Designing an antibody Fv against an HMA domain-containing protein

The target is an HMA domain-containing protein from Bacteroidota: MCSNSINKSLKSIDFVDNVKPNIKTSTFEITFKPSAKVDFDQLKKKVEDAGFTVANFVAAINFNNIQAKTSQPVKVGDKTFYILNARDQNLNGNTEVRIVNKGFVSGKESKKITLATTSPARGVYNVTI

The starting Fv, with heavy (H:) and light (L:) chains each numbered sequentially, is: VH: QVQLQESGAEVMKPGASVKISCKATGYTFTDYLIEWMKQRPGGGLEYIGEIDPEDGDIYYNEKFKGKATFTADTSSNTAYMQLSSLTSEDSAVYYCAREQEGLNYWGQGTTLTVSS VL: DIELTQSPATLSVTPGDSVSLSCRASQSVSYSFHWYQQKSHEPPRLLIKYIRGLASGIPSRFSGSGSGTDFTLSINSVETEDFGMYFCGQLHGDLMTFGGGTKLEIK

Structure prediction before any mutation:
């Protein structure tokens, strides 16, 4: 019942192509329409609208030969990422990032994380890789 | 500077109880969780559990339920761990630590010796 | 419970050597995977946060890598102050677990 409510909420989003639930892990794998402008905050909101909270949000981001430094902004498309555990490294190709902004992790976990920017604008994310 | 100051070493008899304190200075005590660890001779670290001083939320590792009891006093910025029904297996060094991006600040450790 | 198995148990090296310490998890671990250093008669200290990030004050000769179940701590050109114990640790849900440690000692 809870998985179905979240699934319906996510599928209502215009840029979402498919949602694949995994009941054992309580996770949803989301694919997007080609060339869509994806909004991570809308995904979070739809989970919240279904009566649940986000605890683990992982996105695959395609970096194009980007030099990343700890807590320096990296722009990819319409999004800006602050990579909290970067080590002056080059990022090229698909890399999974975990979003750790407030509301994308549990309240308890949020206390355990130091953010590079604490009140990010929409499209700006603190991440770990 | 963030500091966690633990209470001093304890020598206890089997069956007794002991209360170890962990006084936090240099930061807002209620903003961070306090984690508790046990380290036996030979070096292995074991997680006992955690307390959130803000609301008193607690998690105990199953292995330590009934053994350890956590409290926190926000007026003195001090966390406490009580160990009950002591046996020789409780002889160890006990640490408190603050969790933020890993266990980034540790107390100096409290050595507990349980002997008859 | 996620078990962490560190190897080798002891690693004997000469200052200036480069070394790697292994930590293997019984199942996939999240980003909340860290390395700790403990010298004799001291509490542990955080060395590497989130698999690869340097903790505050840690020299750049230390690095972390890995994903899933296999993680590595590397020390490029070991210095005499680096000898001691190294632990991996991870958080899964509310439960934190640690590896058994690797002792880095002078050959």
């Amino acid at each position: 019942m809870c998985s179905n409510s979240i699934n319906k909420s996510l599928k209502s989003i215009d840029f979402v192509d498919n949602v694949k639930p995994n009941i054992k892990t309580s996770t949803f794998e989301i694919t997007f329409k080609p060339s869509a402008k994806v909004d991570f905050d809308q995904l979070k909101k739809k989970v919240e609208d279904a009566g649940f909270t986000v605890a683990n949000f992982v996105a695959a981001i395609n970096f194009n030969n980007i030099q990343a430094k700890t807590s320096q902004p990296v722009k990819v498309g319409d999004k800006t990422f602050y990579i909290l555990n970067a080590r002056d490294q080059n990022l090229n190709g698909n890399t999974e990032v975990r979003i750790v902004n407030k509301g994308f992790v549990s309240g308890k976990e949020s206390k355990k994380i130091t953010l590079a920017t604490t009140s990010p604008a929409r499209g700006v994310y603190n991440v770990t890789i | 500077q963030v500091q966690l100051q633990e209470s001093g070493a304890e020598v206890m008899k089997p069956g007794a109880s002991v209360k170890i304190s962990c006084k936090a200075t240099g930061y807002t005590f209620t903003d961070y969780l306090i984690e508790w660890m046990k380290q036996r001779p030979g070096g292995g670290l074991e997680y006992i559990g955690e307390i959130d001083p803000e609301d008193g939320d607690i998690y105990y590792n199953e292995k330590f339920k009934g053994k350890a009891t956590f409290t926190a006093d926000t007026s003195s910025n001090t966390a406490y761990m009580q160990l009950s029904s002591l046996t020789s297996e409780d002889s160890a060094v006990y640490y408190c630590a603050r969790e933020q991006e890993g266990l980034n600040y540790w107390g100096q450790g409290t050595t507990l010796t349980v002997s008859s | 419970d996620i078990e962490l198995t560190q190897s080798p148990a002891t690693l004997s090296v000469t200052p200036g050597d480069s070394v790697s310490l292994s930590c293997r998890a019984s199942q996939s671990v999240s980003y909340s995977f860290h390395w700790y250093q403990q010298k004799s008669h001291e509490p542990p200290r955080l060395l590497i946060k989130y698999i690869r990030g340097l903790a505050s004050g840690i020299p750049s000769r230390f690095s972390g890598s890995g994903s899933g179940t296999d993680f590595t701590l590397s020390i490029n050109s070991v210095e005499t102050e680096d000898f001691g114990m190294y632990f991996c640790g991870q958080l899964h849900g509310d439960l934190m677990t640690f590896g058994g440690g690797t002792k880095l000692e002078i050959k």

All structures and effects on binding described here come from computation rather than experiment.

1. Mutating L:glycine 53 to leucine is predicted to impair binding severely. In the starting design this CDR-L2 glycine only grazes target Asn85, and with leucine no reliable pose is found. The old contact is too slight to explain the loss, and the starting design is kept.

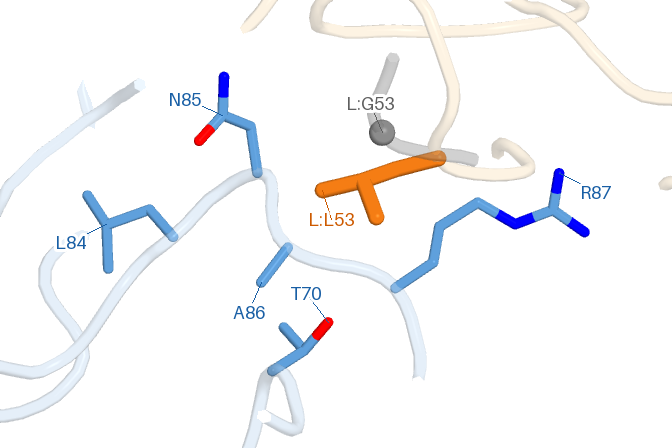
L:Glycine 53 to leucine near target Asn85 and Arg87, with the old side chain gray, the new one orange and target residues blue. Each close-up shows one of several predicted models, with close polar atoms joined by dashes; the discussion ignores those that don't recur across predictions.

2. Changing H:glutamate 99 to serine, in CDR-H3, leaves the ranking about the same. Both side chains rest against target Lys112. Despite its charge, the glutamate forms no salt bridge there, which may be why it can be spared. The mutation is not retained.

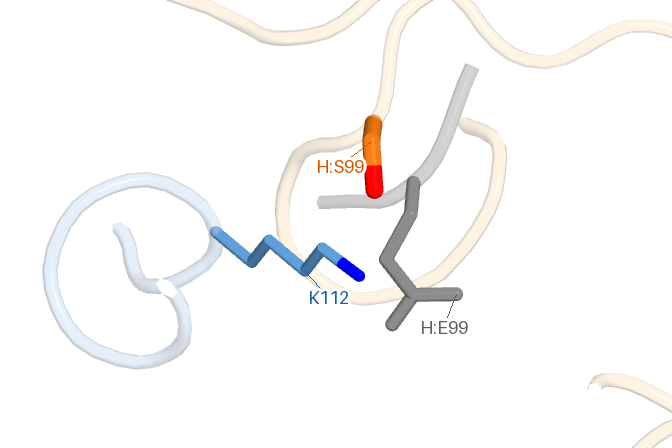
H:Glutamate 99 to serine beside target Lys112.

3. A variant combining L:tyrosine 31 to arginine with L:arginine 52 to tyrosine is predicted to improve binding. In CDR-L1, L:Tyr31 lay against target Arg98 and Thr128. Arginine preserves those contacts, reaches target Ile129 and hydrogen-bonds to the backbone of target Glu96, as suits a long side chain tipped with donors. In CDR-L2, L:Tyr52 still touches Ile129 but gives up the arginine's hydrogen bond to its backbone. H:Glu101 also gains a bond to the backbone of target Thr114. Neither mutation can be credited alone, and both pass into the new best design so far.

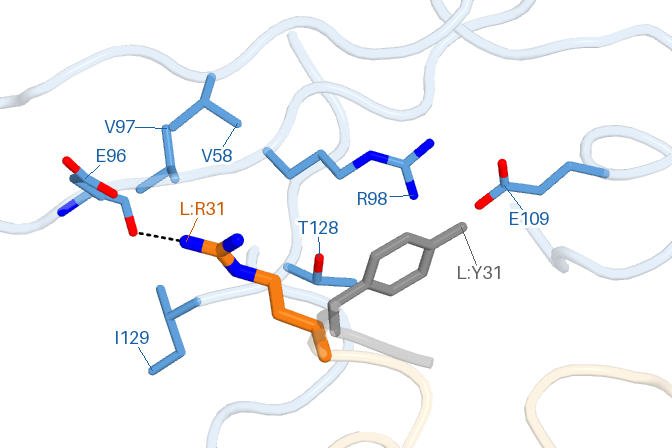
L:Tyrosine 31 to arginine among target Glu96, Arg98, Thr128 and Ile129.

4. On this new background, H:glutamate 99 to serine ranks higher. As before, either residue simply lies against target Lys112, so the contacts do not reveal why the result differs from variant 2. A substitution's value may depend on the rest of the design. H:Ser99 joins the two light-chain mutations in the best design so far.

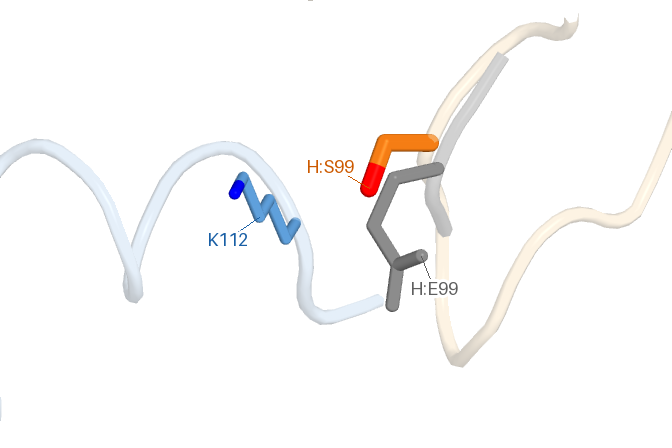
H:Glutamate 99 to serine, shown with target Lys112.

5. The mutation of H:leucine 33 to isoleucine is expected to make little difference. This CDR-H1 position exchanges contact with target Lys108 and Lys111 for contact with Lys111 and Lys112, while H:Asp52 settles against Lys111. Either hydrophobic isomer seems able to cover the lysines' hydrocarbon stems. Leucine stays.

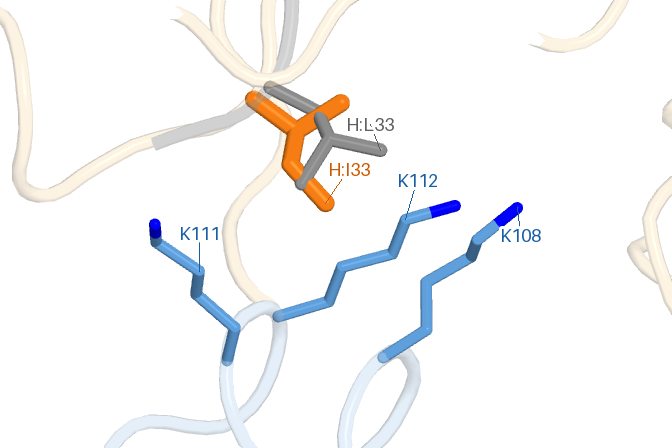
H:Leucine 33 to isoleucine beside target Lys108, Lys111 and Lys112.

6. Changing H:glutamate 101 to lysine gives a variant that is far inferior by the score. The CDR-H3 glutamate shares a main-chain hydrogen bond with target Lys112, lies against Ile113 and Thr114, and bonds to the Thr114 backbone. With lysine, no dependable pose emerges. Placing a positive charge beside a lysine-rich helix plausibly causes repulsion, although there is no trustworthy structure to confirm this. The glutamate is kept.

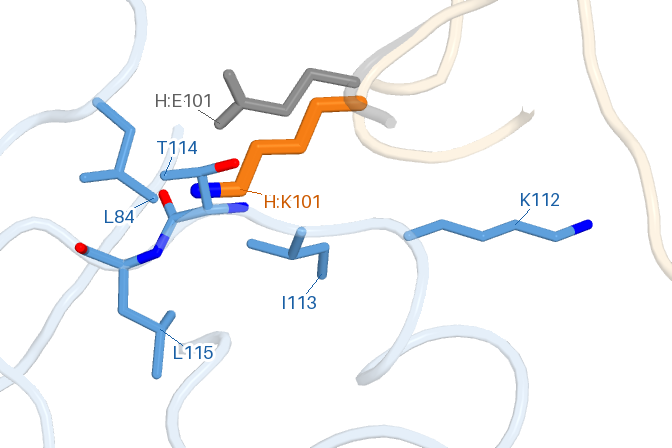
H:Glutamate 101 to lysine, laid onto the earlier design's pose, near target Lys112, Ile113 and Thr114.

7. Together, H:glutamate 101 to tyrosine and L:tyrosine 52 to methionine are expected to hurt. H:Tyr101 touches target Leu84 and Thr114 and still bonds to the Thr114 backbone, but loses the main-chain bond to Lys112 and the contact with Ile113. L:Met52 meets target Ile129 as the tyrosine did, while L:Arg31 loses a hydrogen bond that it makes to the target Thr128 backbone in the best design so far. Weaker anchoring of CDR-H3 would fit variant 6, but the methionine may also contribute. Neither mutation is kept.

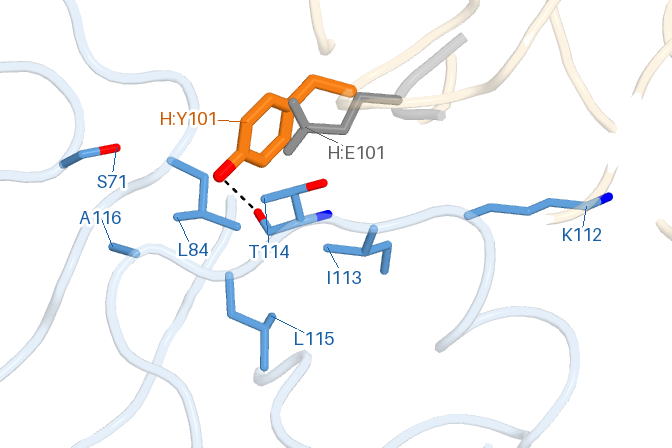
H:Glutamate 101 to tyrosine among target Leu84, Lys112, Ile113 and Thr114.

8. Pairing H:leucine 33 to isoleucine with L:glycine 53 to leucine ranks about level with the best design so far. H:Ile33 spans target Lys108, Lys111 and Lys112. L:Gly53 by now has a main-chain hydrogen bond to target Asn85, which leucine trades for packing against Thr70 and Asn85. Elsewhere, H:Asp57 gains a salt bridge to Lys108, but H:Glu101 leaves target Ile113 and L:Arg31 loses its bond to target Thr128. Gains and losses may cancel, and the pair is set aside. The leucine that was so costly in variant 1 is evidently tolerated in this setting.

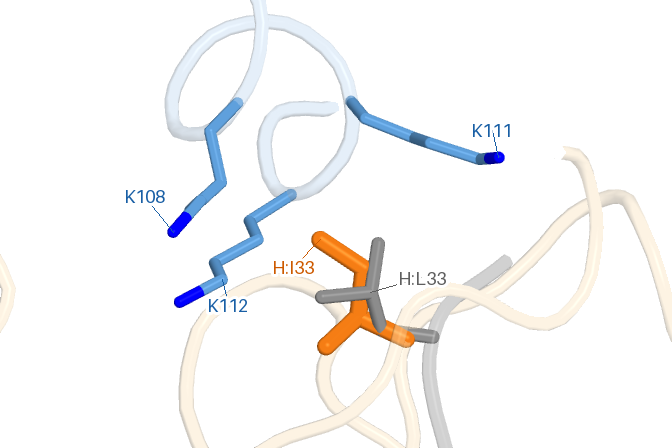
H:Leucine 33 to isoleucine, shown with target Lys108, Lys111 and Lys112.

9. Predicted binding is essentially unchanged by L:glycine 53 to leucine with L:leucine 54 to glutamate. L:Leu53 again replaces the main-chain bond to target Asn85 with packing. Next to it in CDR-L2, L:Glu54 keeps the leucine's contact with target Arg87 and adds a salt bridge. H:Asp57 pairs with target Lys108, and H:Glu101 gains a hydrogen bond to target Thr114 while losing contact with Ile113. These exchanges bring no net advantage, so neither mutation is adopted.

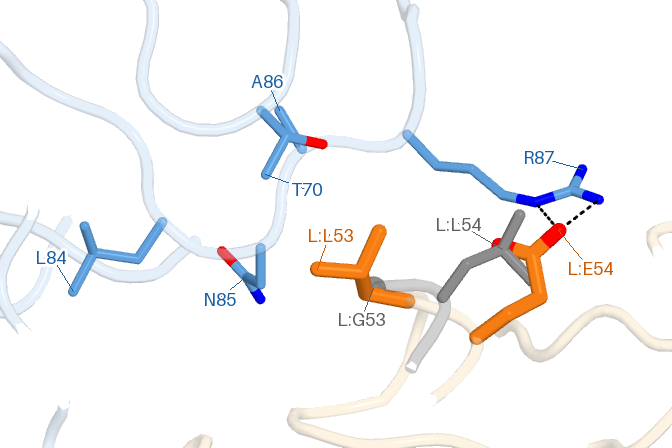
L:Glycine 53 to leucine and L:leucine 54 to glutamate near target Thr70, Asn85 and Arg87.

10. The variant with H:tyrosine 32 to tryptophan and L:tyrosine 52 to phenylalanine ranks neither higher nor lower. In CDR-H1, the tyrosine only brushes target Lys111, whereas the larger tryptophan lies against Lys111, Lys112 and Ile113. L:Phe52 maintains the contact with target Ile129, suggesting that the tyrosine hydroxyl matters little there. The broader contact yields no evident gain, and both tyrosines remain.

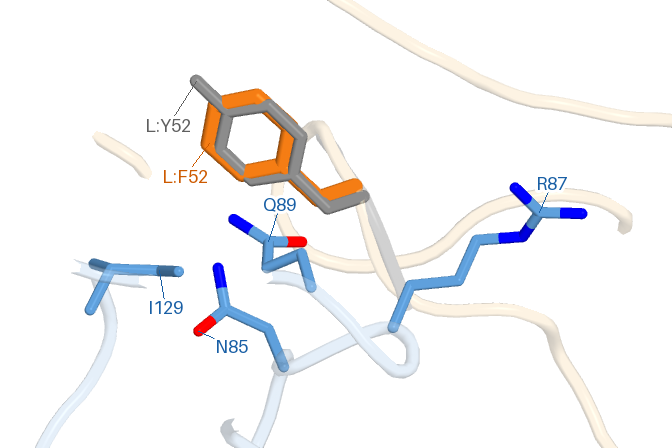
L:Tyrosine 52 to phenylalanine near target Asn85, Arg87, Gln89 and Ile129.

11. Introducing H:leucine 33 to aspartate along with H:serine 99 to proline is predicted to impair binding. Aspartate replaces the leucine's packing on target Lys108 and Lys111 with salt bridges to Lys111 and Lys112. Proline touches Lys112 as serine did, but H:Glu101 loses contact with target Ile113. Another carboxylate in an already acidic site may not repay the loss of hydrophobic cover, or proline may constrain CDR-H3. The variant cannot separate these possibilities and is discarded.

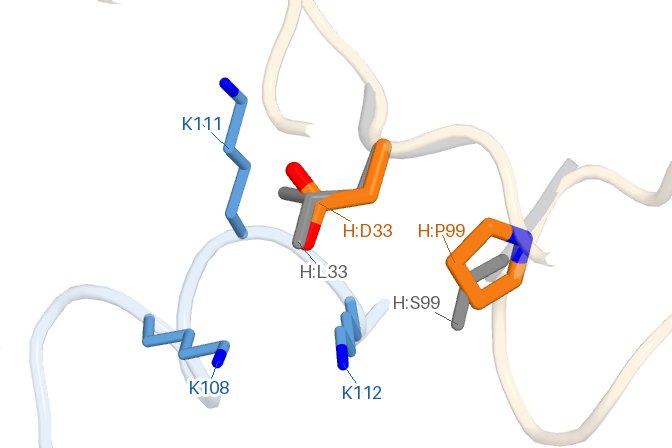
H:Leucine 33 to aspartate and H:serine 99 to proline beside target Lys108, Lys111 and Lys112.

12. By itself, L:arginine 31 to tryptophan ranks lower. Arginine bonds to the backbone of target Glu96 and Thr128 and lies against Arg98, Thr128 and Ile129. Tryptophan makes neither bond, and rests on target Asn85, Ile113 and Thr128 in a shifted pose. The heavy chain picks up contacts with target Lys111 and Lys112, but the H:Glu35 salt bridge to Lys112 and the L:Tyr50 backbone bond to Asn85 disappear. The rigid ring appears to be a poor substitute for arginine's flexible reach to the target backbone, and L:Arg31 is retained.

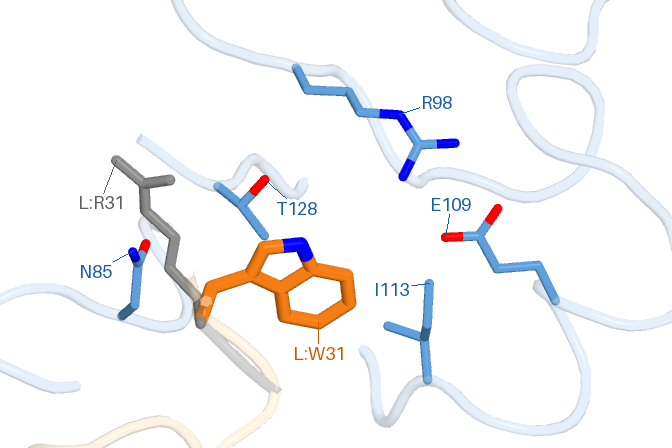
L:Arginine 31 to tryptophan, with the old binder laid onto the new pose, near target Asn85, Arg98, Ile113 and Thr128.

13. Tested alone, L:leucine 54 to glutamate is expected neither to help nor to hurt. Packing against target Arg87 gives way to a salt bridge with it, and H:Asp52 gains contact with target Lys111. As variant 9 also suggests, an ion pair here may only just repay the cost of stripping water from the charges. The best design so far keeps its leucine.

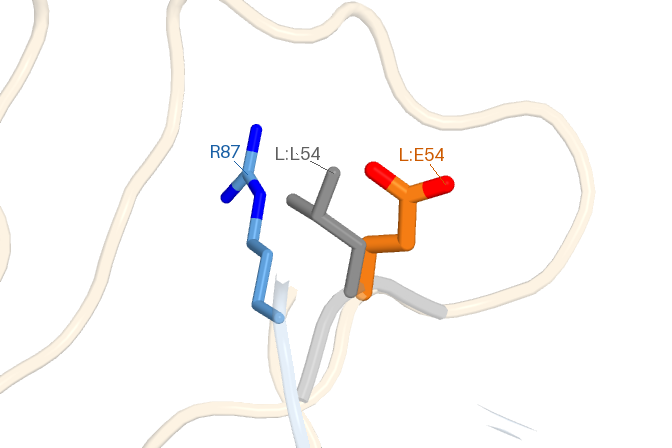
L:Leucine 54 to glutamate beside target Arg87.

14. Combining L:arginine 31 to tryptophan with L:tyrosine 52 to arginine is inferior by the score. Tryptophan now spreads over target Arg98, Val100, Glu109, Ile113 and Thr128, but again lacks the backbone hydrogen bonds. L:Arg52, the starting residue, recovers its bond to the target Ile129 backbone and touches Asn85, while L:Leu54 parts from target Arg87. Given variant 12, the tryptophan is a likely cause, and restoring L:Arg52 does not rescue it. The pair is dropped.

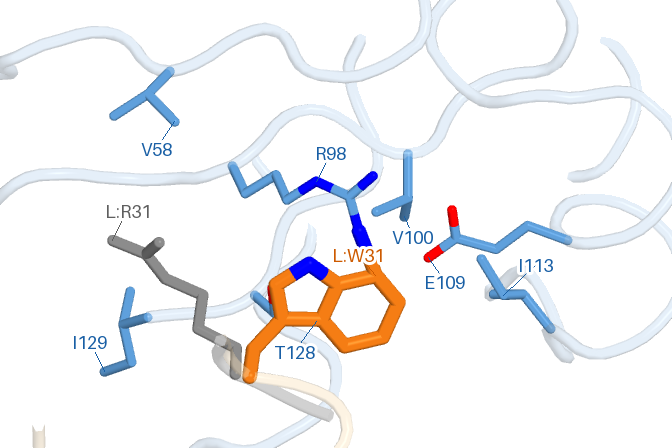
L:Arginine 31 to tryptophan among target Arg98, Val100, Glu109, Ile113 and Thr128.

15. The mutations H:glutamate 50 to glutamine and L:leucine 91 to tyrosine are together expected to hurt. The CDR-H2 glutamate forms salt bridges with target Lys108 and Lys112, which neutral glutamine scarcely contacts. In CDR-L3, leucine and tyrosine alike only skim Lys112. H:Glu35 also loses its salt bridge to Lys112 and H:Leu33 its contact with Lys111, although H:Asp57 pairs with Lys108. Poorer charge pairing is the likeliest explanation, but the tyrosine's share is unknown. Neither mutation is carried forward.

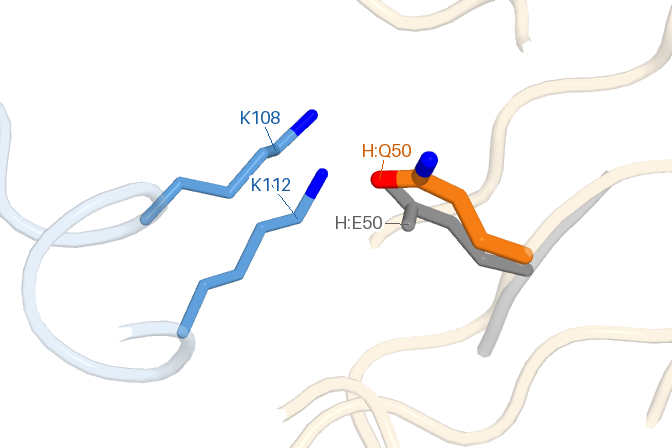
H:Glutamate 50 to glutamine beside target Lys108 and Lys112.

The best design overall is variant 4, which carries L:Arg31, L:Tyr52 and H:Ser99. It ranks far higher than the starting design, and its interface is predicted with moderate confidence.

Its sequence is: VH: QVQLQESGAEVMKPGASVKISCKATGYTFTDYLIEWMKQRPGGGLEYIGEIDPEDGDIYYNEKFKGKATFTADTSSNTAYMQLSSLTSEDSAVYYCARSQEGLNYWGQGTTLTVSS VL: DIELTQSPATLSVTPGDSVSLSCRASQSVSRSFHWYQQKSHEPPRLLIKYIYGLASGIPSRFSGSGSGTDFTLSINSVETEDFGMYFCGQLHGDLMTFGGGTKLEIK

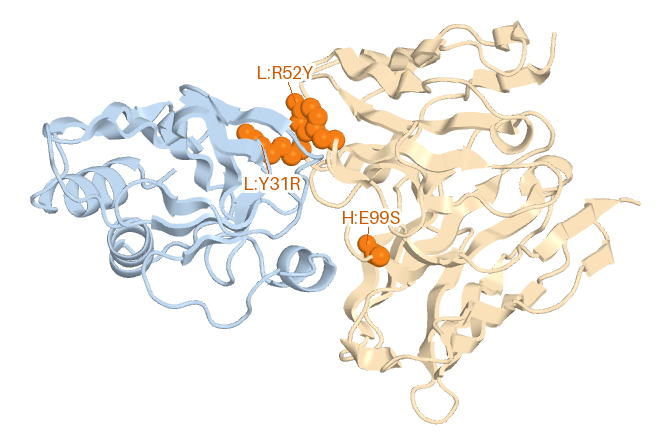
The final complex, with the target pale blue, the binder pale orange and the side chains that differ from the start as orange spheres.

Against this target, the predictions favor an acidic site around the helix bearing Lys108, Lys111 and Lys112. H:Glu35, H:Glu50, H:Asp52, H:Glu54 and L:Asp94 supply the salt bridges, while leucine or isoleucine at H:33 covers the lysine stems. In CDR-H3, glutamate at H:101 suits the target stretch from Lys112 to Thr114, and a small, neutral serine is preferred at H:99, though only with the altered light chain.

On the light chain, the predictions favor arginine at L:31, where it reaches the backbone of target Glu96 and Thr128, and an aromatic ring at L:52 against Ile129. L:Tyr50 and L:Gly53 hold target Asn85, and the framework backbone at L:Ser60 and L:Phe62 meets Arg87, which accepts either leucine or glutamate at L:54.

The clearest changes to avoid are lysine at H:101 and tryptophan at L:31. Neutralizing H:Glu50, and placing aspartate at H:33 or proline at H:99, are also suspect, although each was tested only in a pair. Leucine at L:53 is a risk that depends on its setting, and extra contacts or salt bridges do not by themselves ensure better predicted binding.